Reading a nanobody interface on a bacterial DUF2750 protein

The target was a bacterial DUF2750 domain-containing protein, with this sequence: MSVAGAQAEAFYSELLDGGAVFTVRDDRGYPAPQNGSGQRAQPFWSKRSRAEHIVDSVPAYGGFDVVEIDGERWRERWLPGLEKDGIHVGLNWSGDDATGYDLPPADVLRNLDARAGSLD

Its site had two neighboring parts. A helical stretch supplied R73, R77, W78, G81, L82, K84 and D85, while strands and loops supplied residues including R25, R28, Y30 and Q42.

The binder was a nanobody of 124 residues, which started as: QVQLQESGGGLVQAGGSLRLSCTTSGFDFSKADLSWFRQAPGEEREFVGAISSIGDKTDYADSVKGRFTISRDNAKNTFYLQMNSLKTEDTAVYYCAKIVFFSTGATPYEVQYWGQGTQVTVSS

This is the structural model for those sequences.
Amino acid sequence: MSVAGAQAEAFYSELLDGGAVFTVRDDRGYPAPQNGSGQRAQPFWSKRSRAEHIVDSVPAYGGFDVVEIDGERWRERWLPGLEKDGIHVGLNWSGDDATGYDLPPADVLRNLDARAGSLD
Amino acid sequence: QVQLQESGGGLVQAGGSLRLSCTTSGFDFSKADLSWFRQAPGEEREFVGAISSIGDKTDYADSVKGRFTISRDNAKNTFYLQMNSLKTEDTAVYYCAKIVFFSTGATPYEVQYWGQGTQVTVSS
Repeated sequence: MSVAGAQAEAFYSELLDGGAVFTVRDDRGYPAPQNGSGQRAQPFWSKRSRAEHIVDSVPAYGGFDVVEIDGERWRERWLPGLEKDGIHVGLNWSGDDATGYDLPPADVLRNLDARAGSLD
Repeated sequence: QVQLQESGGGLVQAGGSLRLSCTTSGFDFSKADLSWFRQAPGEEREFVGAISSIGDKTDYADSVKGRFTISRDNAKNTFYLQMNSLKTEDTAVYYCAKIVFFSTGATPYEVQYWGQGTQVTVSS
């Protein structure tokens, strides 16, 4: 399993355990950077420490504050809003360039529901 | 790059009226739920009102209801705040904002992108 795949898998288990997600913002709001194909994705982390590491170690993120979002509010407000806007969910982006997978919000919700239903 | 730019701010006498405009770029205006906020010095930003993407639903703070009207013109990609019966306590920097998701009764609203702000000063 790739690092990106492991971090995406950890996203779901950690969110289900901790009940919150973390993202970054500055005075302009919450960034949703474009990839090379033009797809926008907003980064989310399943632990505060993951987001803080990125802010501390990746120069492009150095100007942002880490923000906690309650997991239920995230599912009820953010995921539908991002889906309407055509913005993907970035899942635990990591490493020197803060890279990783991104998925449509609907797919993230389905993956969460599948894992919650199995309750390993 | 995402930008929201307010205009129409200025000095107005109490009891007067003022209309703010917001133009945007970097996202699809027609899909966006939009809001006005305001901030007096030393205070947190305060919700003023919001409008759904197609313009069929609005929500207002109690302090402005009946005096302020939010509207949008999707053909011109422009979002408005009409402020009537202005009071000195309406003095603030006014921000347009792209909110994450509009739902009736869903205050507080999450803001995805903030505008630059425009000063409104209401003199007695």

Numbering runs sequentially along each chain and follows no antibody scheme. A script chose the mutations, and each candidate was built on the best design so far and compared with it. All structures and changes in binding described here were predicted, and none was measured.

The first candidate carried Y113E in the binder's CDR3 loop, where the tyrosine brushed target residues R28, Y30, A32 and I87. The calculation strongly disfavored it. The nanobody could no longer be placed reliably on the target. Perhaps a broad aromatic ring steadied this edge of the interface in a way that a flexible, charged glutamate could not.

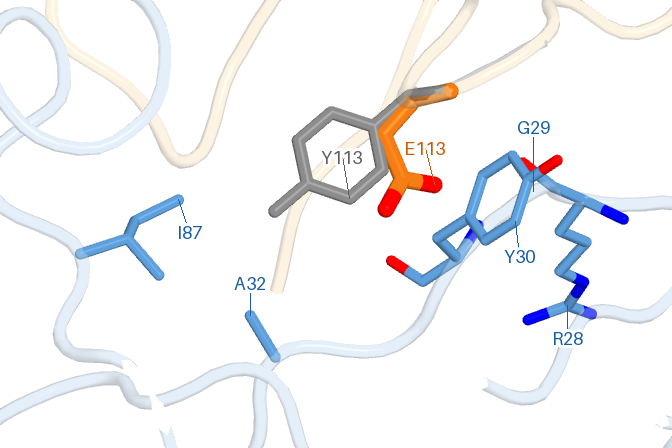
Y113E beside target R28, Y30, A32 and I87, with the old side chain in gray, the new one in orange and target residues in blue. Here and below, any dashes link polar atoms that lie close in one sampled model; the text goes by what most predictions agree on, which may be fewer bonds.

Next came K98Y, replacing a CDR3 lysine that formed a salt bridge with the target's D85. It was heavily disfavored, and no dependable model of the complex emerged. Tyrosine is neutral and bulky, so it probably could not stand in for lysine opposite the aspartate.

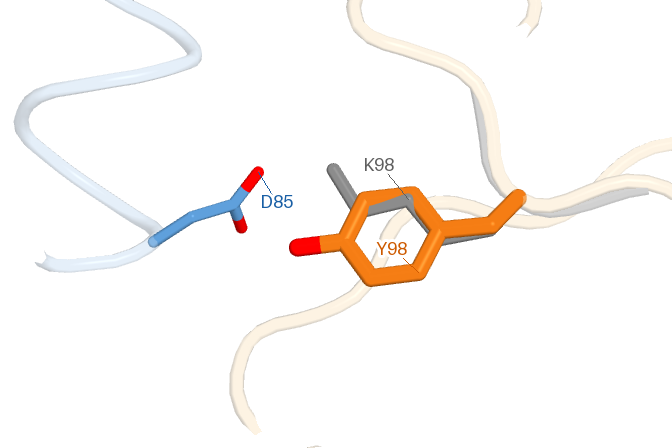
K98Y near target D85.

K98R exchanged the same partner of target D85 for arginine. This too was strongly disfavored, leaving the binding arrangement uncertain. Positive charge alone was apparently insufficient, and the position may have needed lysine's slimmer shape as well.

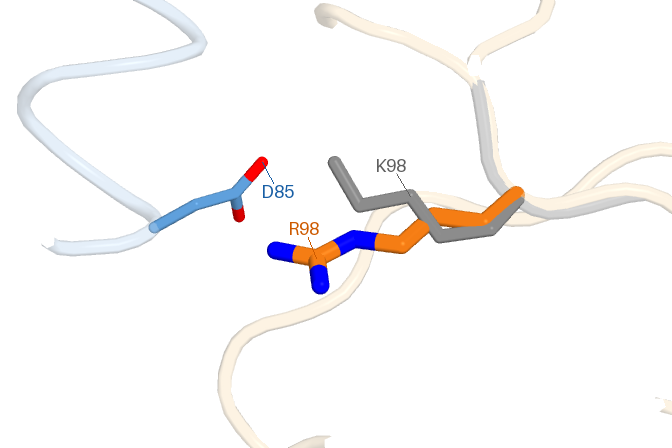
K98R near target D85.

Another candidate paired G26V in CDR1 with Y113L. The glycine grazed target R40, and the tyrosine lay lightly against target R28, Y30, A32 and I87. The calculation disfavored the pair by a wide margin and gave no trustworthy complex. Valine may have strained a backbone suited to glycine, or leucine may have been a poor substitute for the ring. The two effects could not be separated.

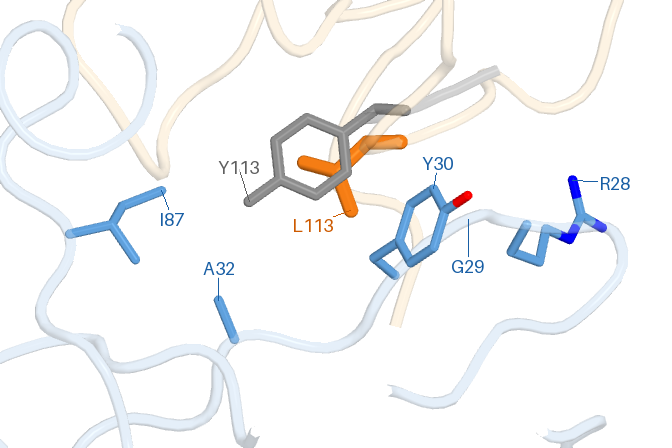
Y113L beside target R28, Y30, A32 and I87.

I99L and F101W were tried together in CDR3. The isoleucine had no consistent contact with the target, while the phenylalanine rested on target R77, P80 and G81. The calculation favored this candidate, and both mutations were carried forward in the best design so far.

The new L99 just reached target D85, and W101 lay against target R73, R77 and W78. Binder E110 stopped packing against target R73, but gained a salt bridge with target R25, along with a hydrogen bond and packing with target Y30. Binder A106 and P108 lost their backbone hydrogen bonds to target R77. Tryptophan's wide face suits arginine and aromatic neighbors, which offered a plausible explanation, although neither mutation was tested alone.

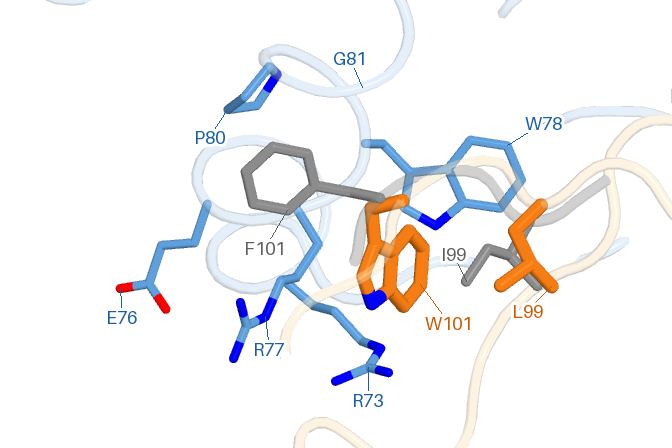
F101W and I99L, with target R73, R77, W78, P80 and G81.

V111F enlarged a CDR3 valine that made only glancing contact with target Y30. The result was strongly disfavored, with no reliable placement of the binder. One possibility was that the ring crowded its own loop, whose neighboring residues held onto the target.

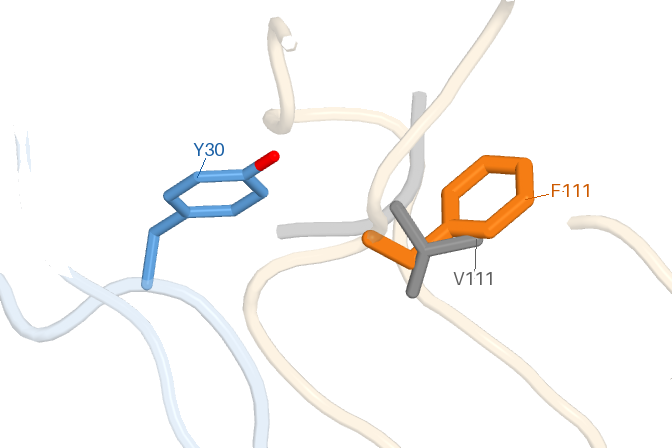
V111F near target Y30.

Y113Q put glutamine in place of the binder tyrosine, which now skimmed target R28, Y30, A32, R40 and I87. The calculation disfavored it. Q113 made a hydrogen bond to the backbone of target Y30, but that bond seemingly did not repay the loss of the ring's broad, light coverage.

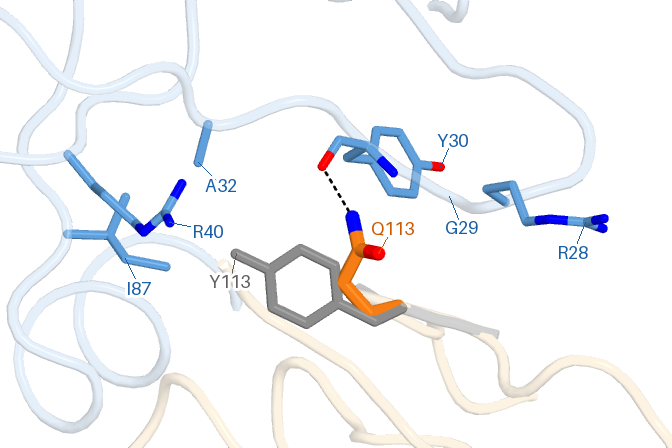
Y113Q among target R28, Y30, A32, R40 and I87.

The next candidate combined Q112L with Y113A. Beside the tyrosine's light loop contacts, binder Q112 hydrogen bonded to the backbone of target Y30 through both its main chain and its side chain, and also to target Q42. This combination was disfavored. L112 kept only the main-chain bond, as expected of a side chain without polar atoms, and A113 just brushed target R28 and G29. Losing the amide, the ring or both could have been responsible.

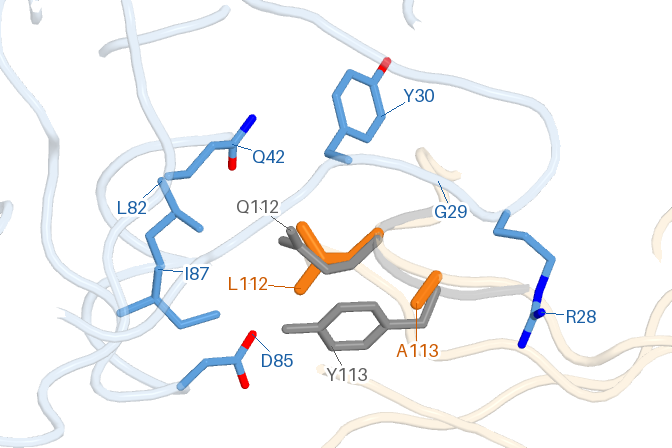
Q112L and Y113A, with target R28, G29, Y30 and Q42.

Y113N tried asparagine in place of the same tyrosine and its contacts around target R28 and Y30. It was strongly disfavored by the calculation. The nanobody shifted, leaving N113 in faint contact with those residues. Binder P108 lost its backbone hydrogen bond to target R73, and the side chain of binder Q112 lost its bond to the target Y30 backbone. This suggested that the tyrosine helped position its neighbors, though the contacts did not explain why asparagine fared worse than the alanine-containing pair.

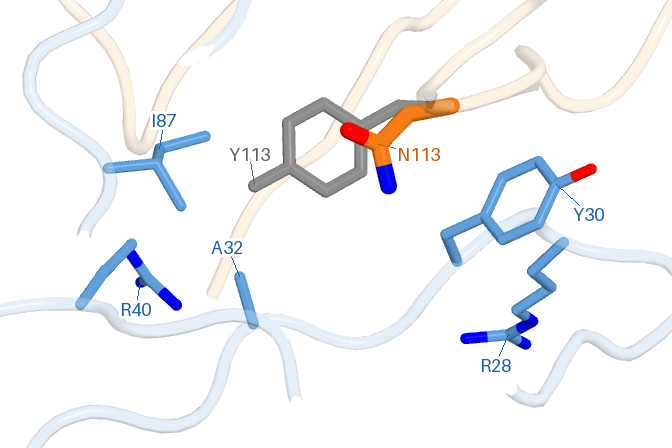
Y113N among target R28, Y30, A32, R40 and I87.

In CDR2, S53R replaced a serine that hydrogen bonded to target K84. The calculation sharply disfavored the mutation and could not settle on a bound arrangement. A long, positive side chain facing a lysine probably brought both repulsion and crowding.

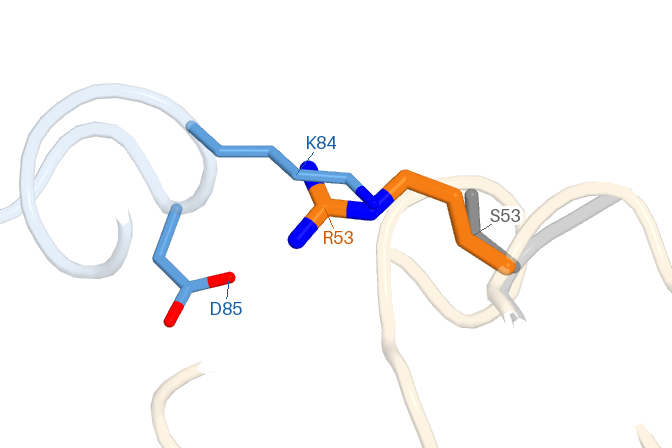
S53R near target K84 and D85.

K98Y then appeared alongside A106W, both in CDR3. The lysine still paired with target D85, and the alanine only grazed target R77. This candidate was heavily disfavored and yielded no credible complex. K98Y had done similarly by itself in the starting design, so it may have been enough to explain the result, and little could be concluded about A106W.

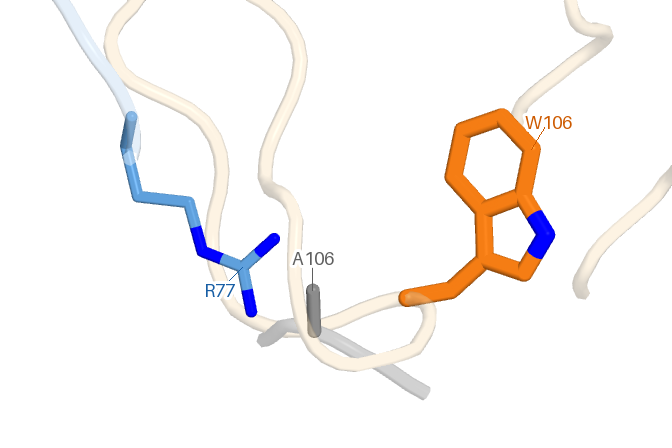
A106W near target R77.

V111I added a single carbon to the binder valine at the edge of target Y30. It was strongly disfavored, and the binder's position became uncertain. The valine's slight contact did not explain so large an effect. With phenylalanine also disfavored here, a tight limit on size was a reasonable guess.

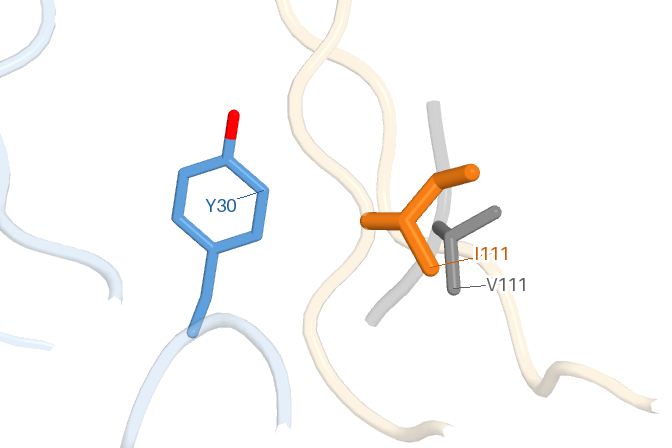
V111I near target Y30.

L99N made a polar residue of the CDR3 leucine that lightly touched target D85. The calculation disfavored it by a large margin, producing no dependable complex. Since isoleucine and leucine had both been accommodated with little target contact, a hydrophobic side chain here may have supported the loop itself.

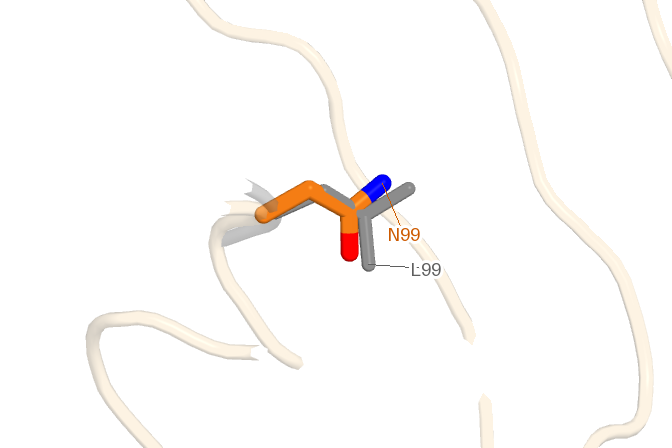
L99N, with no target residue close enough to be drawn.

P108A and E110Y came as a pair in CDR3. The proline's backbone hydrogen bonded to target R73. The glutamate formed a salt bridge with target R25, hydrogen bonded to target Y30 and leaned on target Y30 and W78. The pair was strongly disfavored, and no convincing placement was found. Removing a negative charge from an arginine-rich patch was a likely cost, and losing proline's rigidity may have been another, but neither was isolated.

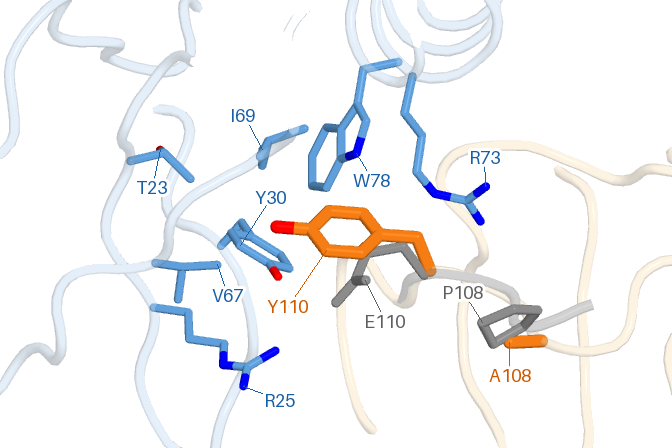
E110Y and P108A, with target R25, Y30, R73 and W78.

D33G in CDR1 and S53K in CDR2 changed the binder residues that met target K84, the aspartate through a salt bridge and the serine through a hydrogen bond. The calculation heavily disfavored this candidate and left its binding mode unresolved. Together the mutations removed a negative charge and added a positive one, which probably made the surface inhospitable to the target lysine.

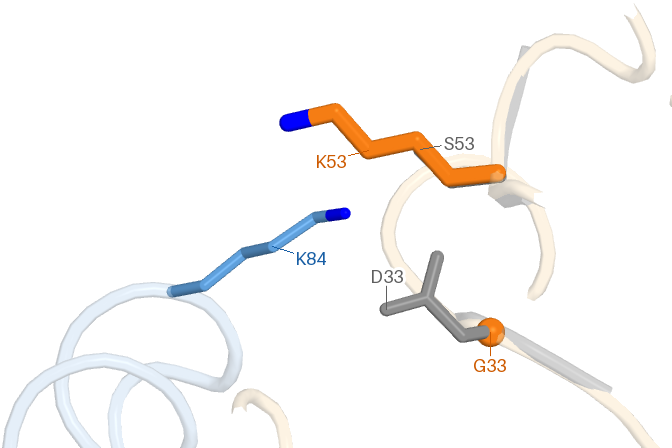
S53K and D33G near target K84.

Y109D introduced aspartate at a CDR3 position whose tyrosine had no lasting contact with the target. It was strongly favored by the calculation and became the best design so far.

D109 formed a salt bridge with target R25, and its backbone hydrogen bonded to target Y30. Binder E110 gave up its own bonds to those residues and formed a salt bridge with target R73, while binder P108 lost its backbone bond to that arginine. Binder V100 also settled against target G81 and L82. The likely benefit was that adjacent acidic residues could each engage a separate arginine, with the loop fitting more closely against the helix.

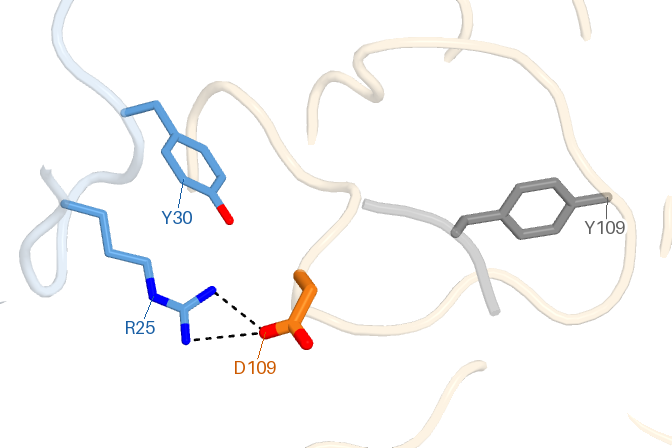
Y109D beside target R25 and Y30.

V100I lengthened the CDR3 valine that now nestled against target W78, G81 and L82. The calculation was essentially indifferent, and valine was retained. I100 contacted target Y30, W78 and G81, apparently trading one hydrophobic neighbor for another with no net gain.

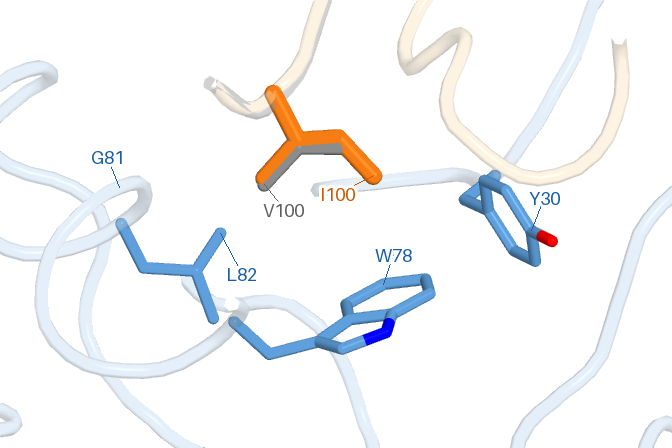
V100I among target Y30, W78, G81 and L82.

The best design overall carried I99L, F101W and Y109D. The calculation strongly favored it over the start and modelled its interface with confidence. Its sequence was: QVQLQESGGGLVQAGGSLRLSCTTSGFDFSKADLSWFRQAPGEEREFVGAISSIGDKTDYADSVKGRFTISRDNAKNTFYLQMNSLKTEDTAVYYCAKLVWFSTGATPDEVQYWGQGTQVTVSS

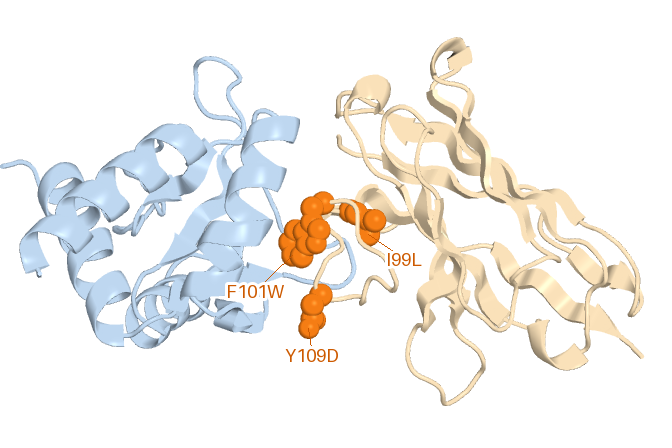
The whole final complex, with the target in pale blue, the binder in pale orange and the side chains changed by I99L, F101W and Y109D as orange spheres.

For this target, the predictions favored a binder that answered the site's charges individually. Binder D109 and E110 faced target R25 and R73, binder D33 and the small, polar S53 met target K84, and binder K98 paired with target D85. Against the target helix, they favored hydrophobic packing, with valine or isoleucine at binder position 100 and tryptophan at 101, the latter introduced only together with L99. Along the target loop, binder Q112 and W114 made backbone hydrogen bonds to target Y30 and R28. The amide of binder Q112 also reached target Q42, and binder Q1 hydrogen bonded to target Q34.

The predictions also favored keeping an aromatic tyrosine at binder position 113, a compact valine at 111 and a hydrophobic residue at 99, although all three touched the target only lightly. The changes to avoid, by the same calculations, were placing long positive side chains opposite target K84, replacing binder K98 even with arginine, and enlarging binder V111. Removing the binder's acids at 33 and 110 or its amide at 112 also looked unfavorable, though that evidence came only from paired mutations.